Scientist: The target is ribonuclease VapC26 from Mycobacterium tuberculosis: MIIDTSALLAYFDAAEPDHAAVSECIDSSADALVVSPYVVAELDYLVATRVGVDAELAVLRELAGGAWELANCGAAEIEQAARIVTKYQDQRIGIADAANVVLADRYRTRTILTLDRRHFSALRPIGGGRFTVIP

The starting nanobody binder, numbered sequentially, is: QWQLVESGGGLVQAGGSLRLSCTASGRPIRGLSIGWYRQTAGNEREWVAFIAYDDSTYYADSVKGRFTISRDNAKNTVYLQMNSLKPEDTAVYYCARTLPFYVTPDSPDYWGQGTPVTVSS

Predicted complex (target, then binder):
């Protein structure tokens, strides 16, 4: 499954209303838990600014611990992401959302874990069809 | 899917020692913050020991100097070495992953099943 920033924030924060639902999706999955470098950067910024540097370091150490598929995005993935941004210009998606569409194709999955359901319901897999948006 | 499984509990005489194990399956223990907790009949779980993401260790006052928490990433296990055991250490011992936002034992999120420890006079 491809995991978005909003879902990771809820996973790491028991005070989040959706924490239990996101935790069930992640903790029960047999699939690779794919996280883009852009999602890592967004998560890092939000945790550091909203919670503090001790929480930021704890999250980074957990991400580095081996449970997560930390995807690589080089020039080829950025070029594909730019085409996705172009296709969805009217929705003003950023590199993190576009890269998640690219990585869904690369990892051969249509499953997106996000709390931004309306946003991702408007995006389509590269090969056609629809994303399965969870929780 | 993953699990935390406690083992190593049993019956021991006062003054004895036990080593408890908290083994993860399905995910690595590396980079997690793990706490040990214990519960006596009719009481809430109380915190015992904590190992943070950076391997810093913390202990409840009642166990300082007697208990040691440690991590072995190669075995995917967190240990609780319990020395100089007392009858009041009799409890069911649980391990739990804590959430990273506060780096404290106050937010256990994912629990093992528990392992019983009995310390006899």
């Amino acid at each position: 499954m491809i995991i978005d920033t909003s879902a990771l924030l809820a996973y790491f924060d028991a005070a989040e209303p959706d924490h239990a639902a996101v935790s069930e999706c992640i903790d029960s999955s047999a699939d690779a838990l794919v996280v883009s470098p852009y999602v890592v950067a967004e998560l890092d910024y939000l945790v550091a600014t909203r919670v503090g540097v001790d929480a930021e370091l704890a999250v980074l150490r957990e991400l580095a611990g081996g449970a997560w598929e930390l995807a690589n995005c080089g020039a080829a993935e950025i070029e594909q992401a730019a085409r996705i941004v172009t296709k969805y210009q009217d929705q003003r998606i950023g590199i993190a959302d576009a890269a998640n569409v690219v990585l869904a194709d690369r990892y051969r999955t249509r499953t997106i874990l996000t709390l931004d359901r309306r946003h991702f319901s408007a995006l389509r897999p590269i090969g056609g069809g629809r994303f399965t948006v969870i929780p | 899917q993953w699990q935390l499984v406690e083992s190593g509990g049993g019956l021991v005489q006062a003054g004895g020692s036990l080593r408890l194990s908290c083994t993860a399956s399905g995910r690595p223990i590396r980079g997690l913050s793990i706490g040990w907790y214990r519960q006596t009949a009719g009481n809430e779980r109380e915190w015992v020991a904590f190992i943070a993401y950076d391997d810093s260790t913390y202990y409840a006052d009642s166990v300082k100097g007697r208990f040691t928490i440690s991590r072995d990433n190669a075995k995917n296990t967190v240990y609780l070495q319990m020395n100089s055991l007392k009858p009041e250490d009799t409890a069911v011992y649980y391990c739990a992953r804590t959430l990273p936002f506060y780096v404290t034992p106050d937010s256990p999120d994912y629990w093992g099943q528990g392992t019983p420890v009995t310390v006899s006079s």

All structures and binding outcomes here are computed predictions, untested by experiment.

What do Tyr53→Asp, Phe101→Gln and Asp109→Thr do in the binder?

Colleague: Together they are predicted to diminish binding. Gln101 hydrogen-bonds to target Phe12 and Asp13 but gives up phenylalanine's contacts with Val47, Val51 and Val59. Asp53 trades contact with target Leu57 for a salt bridge to Arg61, while position 109 stays peripheral. Lost hydrophobic packing may outweigh the new polar bonds. The starting design remains the baseline.

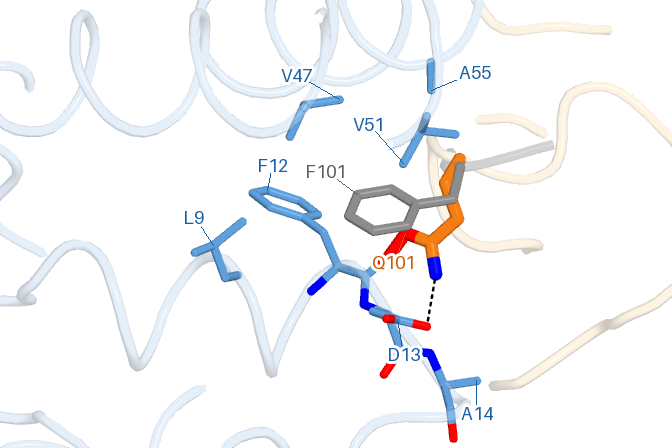
Phe101→Gln near target Phe12, Asp13, Val47 and Val51, with the old side chain gray, the new one orange and target residues blue. Each close-up shows one of several predicted models, with close polar atoms joined by dashes; the text follows the consensus of the predictions, so the two can differ.

Scientist: What about Thr98→Val, Tyr102→Asp and Thr104→Asp?

Colleague: That design is a poorer predicted binder. None of these positions holds the target firmly before or after, though binder Arg27 loses its bonds to target Tyr11 and Asp27. Added negative charge may suit this acidic surface badly.

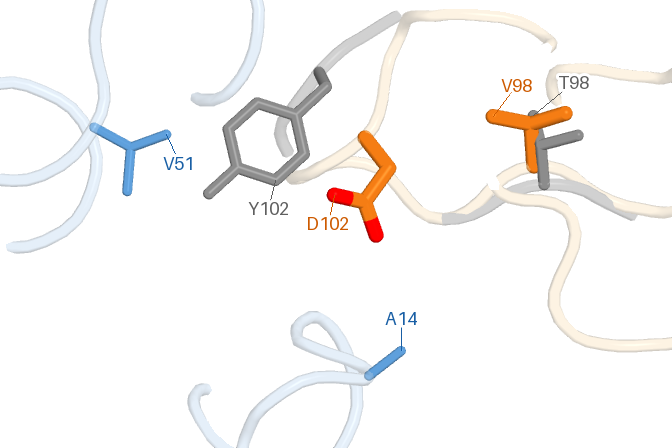
Tyr102→Asp and Thr98→Val with target Ala14 and Val51.

Scientist: And Pro28→Thr, Tyr102→His and Thr104→Ser?

Colleague: Predicted binding is about the same, so the baseline stands. Thr28 keeps proline's contacts with target Gly66 and Ala67 but loses Gly65. Positions 102 and 104 still make no lasting contact.

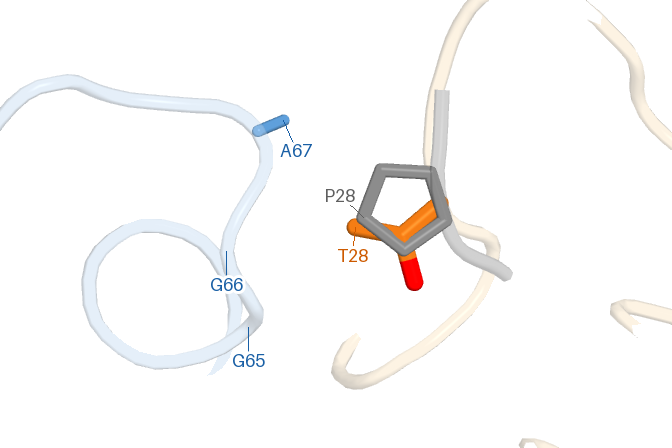
Pro28→Thr beside target Gly65, Gly66 and Ala67.

Scientist: How do Arg27→Asn and Pro100→Phe fare?

Colleague: They bring a large predicted loss. Binder Arg27 normally forms salt bridges with target Asp27 and Glu62, and Pro100 nestles against target Phe12, Ala58 and Val59. The new design cannot be placed reliably, so lost charge pairing and crowding by the ring are only possible explanations.

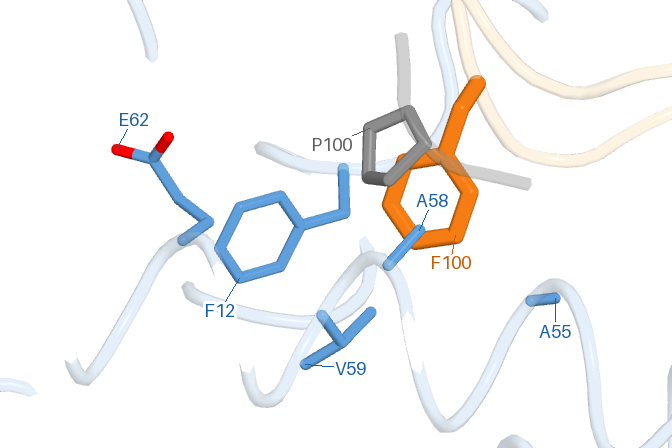
Pro100→Phe with target Phe12, Ala58 and Val59.

Scientist: What happens with Leu99→Thr?

Colleague: It is predicted to boost binding, and this design becomes the baseline. In the binder's CDR3 loop, leucine rests against target Phe12, Ala14 and His19. Threonine exchanges His19 for Asp13 and hydrogen-bonds to the Ala14 backbone. Binder Phe101 also gains a backbone bond to target Phe12, and binder Arg97 switches its salt bridge from target Glu62 to Asp27. A smaller, polar side chain seems to let CDR3 fit the target loop more closely.

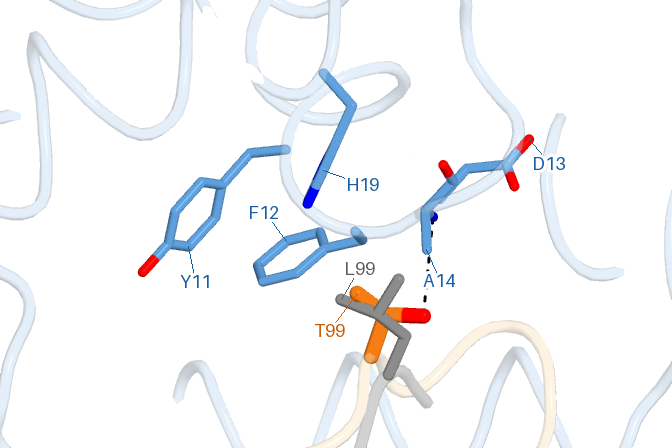
Leu99→Thr beside target Phe12, Asp13, Ala14 and His19.

Scientist: And Ser107→Tyr?

Colleague: The prediction hardly moves, so serine stays. Tyrosine lies against target Ala14, which serine only grazes, but that extra contact apparently adds little.

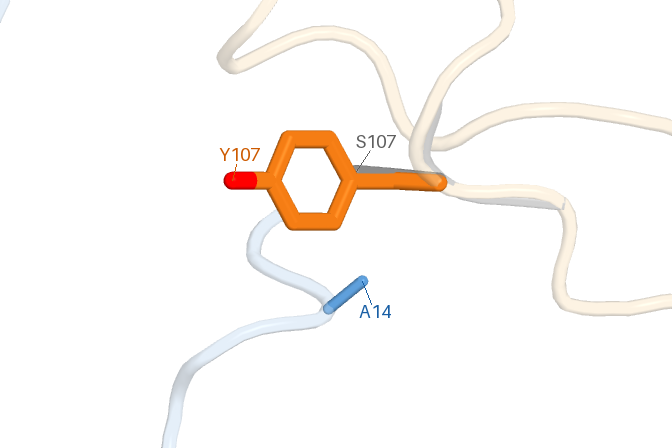
Ser107→Tyr beside target Ala14.

Scientist: What does Leu32→His do?

Colleague: It leaves predicted binding essentially unchanged and is not kept. Either side chain at this CDR1 position touches target Glu62, and histidine adds no hydrogen bond to it.

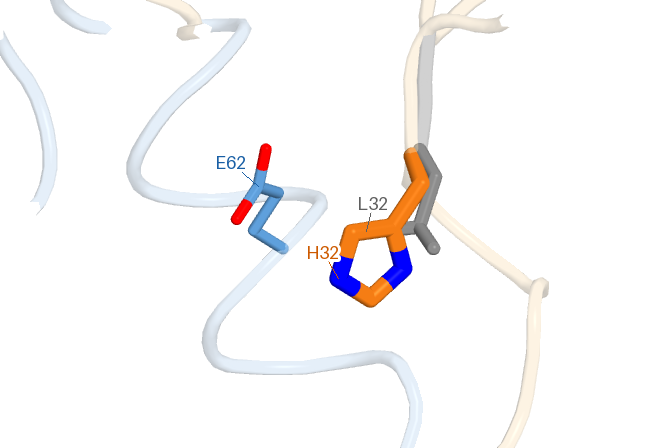
Leu32→His beside target Glu62.

Scientist: How about Thr99→Leu, Tyr102→His and Ser107→Asn?

Colleague: The result is a predicted loss. Leu99 regains target His19 but forfeits the bond to the Ala14 backbone. In this baseline Tyr102 hydrogen-bonds to target Asp13, a contact His102 fails to keep. Asn107 only skims target Ala14, as serine does. A looser hold on that loop is the likely cause.

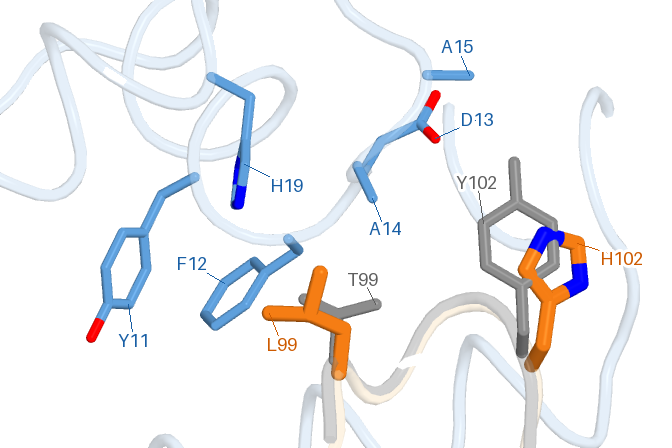
Thr99→Leu and Tyr102→His with target Phe12, Asp13, Ala14 and His19.

Scientist: And just Thr99→Leu with Tyr102→His?

Colleague: This too is a poorer predicted binder. The same hydrogen bonds to target Ala14 and Asp13 disappear, so the loss does not require Asn107.

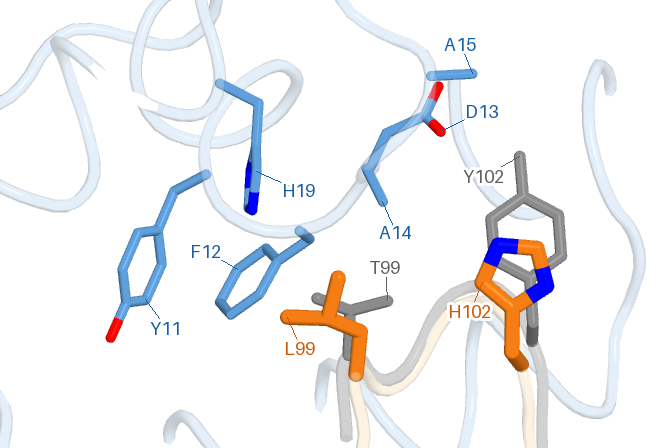
Thr99→Leu and Tyr102→His near target Asp13, Ala14, Ala15 and His19.

Scientist: What comes of Pro28→Thr and Asp109→Pro?

Colleague: They are predicted to diminish binding greatly. Thr28 retains only target Gly66 from proline's contacts. Binder Asp109 hydrogen-bonds to target His19 in this baseline, whereas Pro109 sits against target Ala20 and Ser23. Since Thr28 is tolerated in an earlier design, suspicion falls on Pro109, which removes a polar side chain and constrains the backbone, but its effect is not isolated.

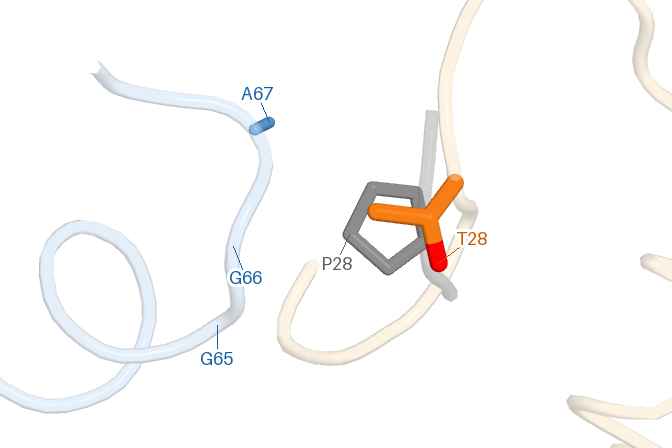
Pro28→Thr with target Gly65, Gly66 and Ala67.

Scientist: What about Tyr53→Arg, Pro100→Ala and Tyr102→Phe?

Colleague: That is a much poorer predicted binder, with no dependable placement from which to read contacts. Arginine might be repelled by target Arg61, which Tyr53 normally touches, and Phe102 lacks a hydroxyl to offer target Asp13. Ala100 could also loosen CDR3.

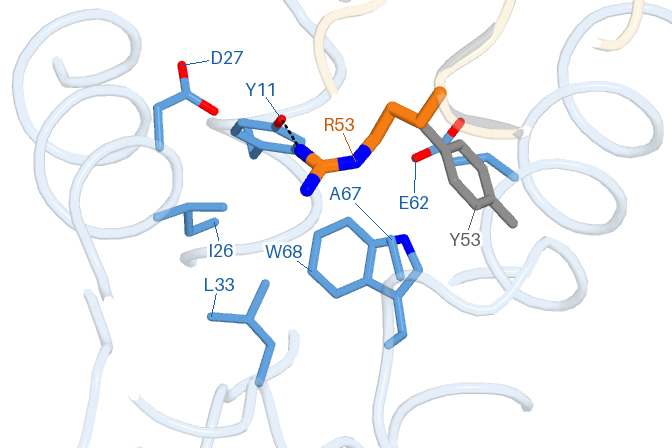
Tyr53→Arg, with the old binder overlaid on the new pose, near target Tyr11, Asp27, Glu62 and Trp68.

Scientist: And Thr98→Val, Thr99→Leu and Ser107→Asn?

Colleague: They give a predicted loss. Positions 98 and 107 remain at most marginal contacts, while Leu99 again lacks the bond to target Ala14, and binder Phe101 loses its backbone bond to target Phe12. Every design restoring leucine fares worse, which points to position 99.

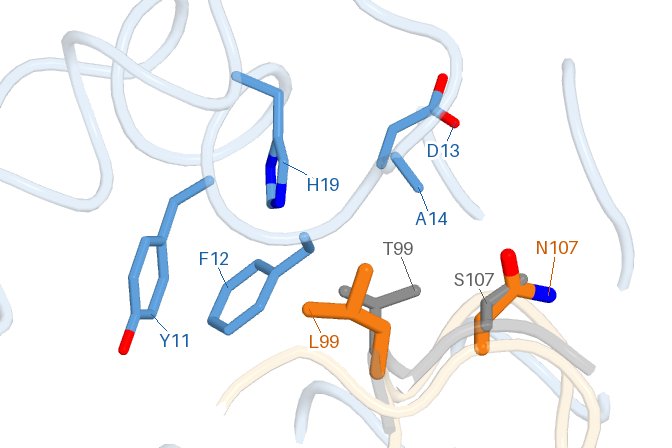
Thr99→Leu and Ser107→Asn with target Phe12, Ala14 and His19.

Scientist: What does Ser107→Asn do alone?

Colleague: It makes no appreciable predicted difference, and the baseline holds. Both residues merely brush target Ala14, so the earlier losses probably come from the accompanying substitutions.

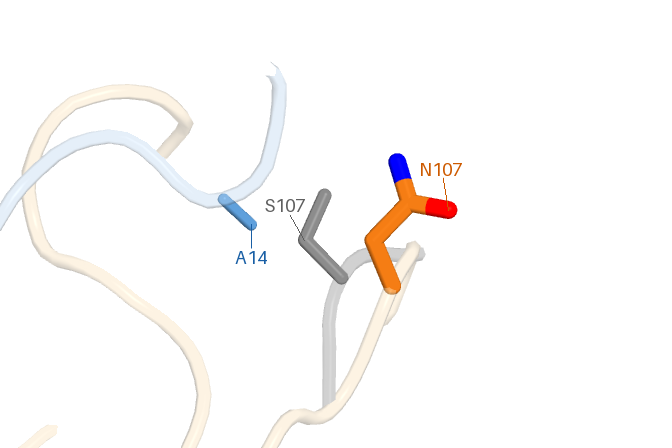
Ser107→Asn beside target Ala14.

Scientist: How do Pro100→Ala, Tyr102→His and Val103→Leu fare?

Colleague: They make a better predicted binder, and all three enter the baseline. Ala100 preserves contact with target Phe12, Ala58 and Val59 and adds a backbone hydrogen bond to Phe12, plausibly because alanine has the amide hydrogen that proline lacks. His102 keeps the bond to target Asp13 and also touches Ala14. Leu103 retains valine's contact with target Asp54 and reaches Ala58. No single substitution can take the credit, and Ala100 and His102 both appear in poorer designs, so context seems to matter.

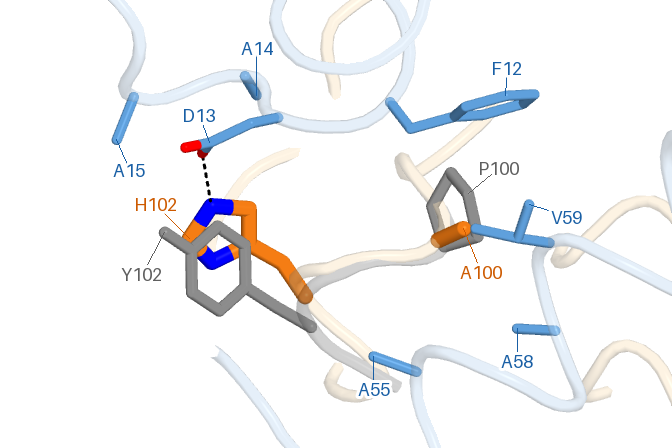
Pro100→Ala and Tyr102→His with target Phe12, Asp13, Ala14, Ala58 and Val59.

Scientist: What about Phe101→Leu and Thr104→Ser?

Colleague: There is a slight predicted gain, and both are carried forward. Leu101 keeps the backbone bond to target Phe12 and the contacts with Val47 and Val51, though not Val59. Unlike glutamine, it keeps this position hydrophobic. Position 104 still has no lasting contact, and the contacts do not clearly explain the gain.

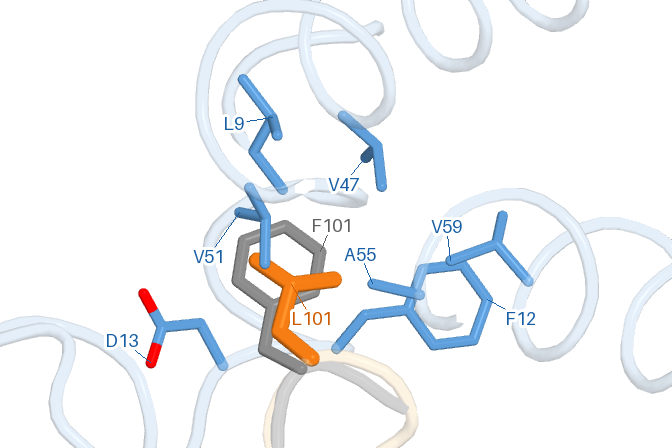
Phe101→Leu among target Phe12, Val47, Val51 and Val59.

Scientist: And Leu103→Phe?

Colleague: Predicted binding stays level, so leucine remains. The ring touches target Asp54 and Ala58, where leucine now touches only Asp54, but the added bulk brings no evident benefit.

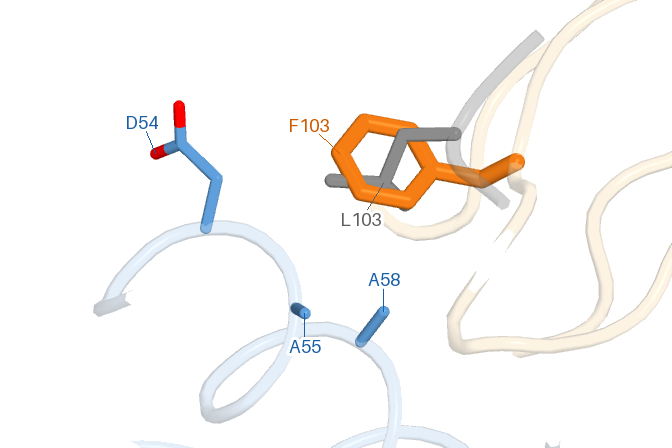
Leu103→Phe beside target Asp54, Ala55 and Ala58.

Scientist: What does Tyr53→Val do?

Colleague: It is predicted to be roughly neutral and is not adopted. In CDR2, valine keeps contact with target Ala58 and Arg61 but loses Leu57, suggesting that the aromatic ring is dispensable.

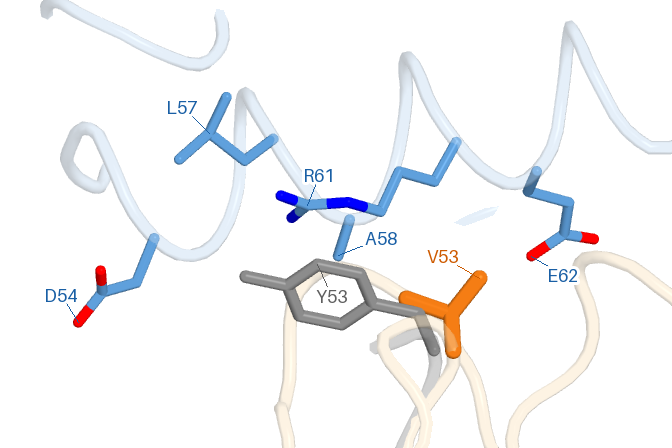
Tyr53→Val beside target Leu57, Ala58 and Arg61.

Scientist: Which design is best overall?

Colleague: The one carrying Leu99→Thr, Pro100→Ala, Phe101→Leu, Tyr102→His, Val103→Leu and Thr104→Ser. It is a far better predicted binder than the start, with a confidently modelled interface: QWQLVESGGGLVQAGGSLRLSCTASGRPIRGLSIGWYRQTAGNEREWVAFIAYDDSTYYADSVKGRFTISRDNAKNTVYLQMNSLKPEDTAVYYCARTTALHLSPDSPDYWGQGTPVTVSS

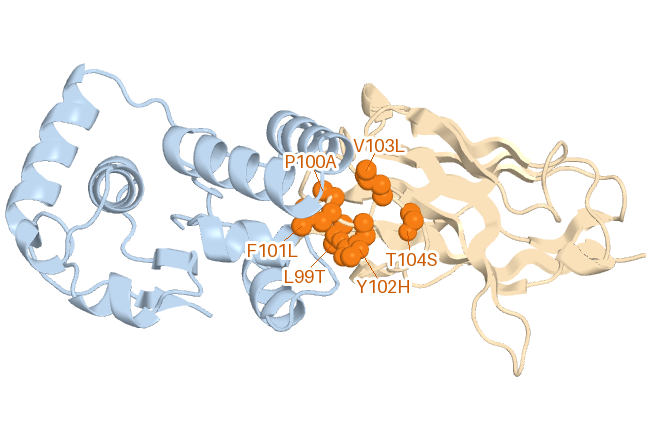
The final complex, with the target pale blue, the binder pale orange and side chains that differ from the start as orange spheres.

Scientist: What does this target want from a binder?

Colleague: The predictions favor a CDR3 that hydrogen-bonds along the target loop from Phe12 to Ala14. Small, polar threonine at binder position 99 has the clearest support. Combined substitutions support a small residue with a free backbone amide at 100, a hydrophobic one at 101 facing target Val47 and Val51, a hydrogen-bonding partner for target Asp13 at 102, and a hydrophobic one at 103.

Around that core, the best design pairs binder Arg27 and Arg97 with target Asp27, rests binder Pro28 against target Gly65 to Ala67, and bonds binder Asp109 to target His19. Binder positions 32, 53 and 107 tolerate the single substitutions tried, without benefit.

The predictions disfavor leucine at 99. With less certainty, because the substitutions come in groups, they also argue against glutamine at 101, a bulky ring at 100, proline at 109, a charge at 53, losing Arg27, and adding acidic residues to CDR3.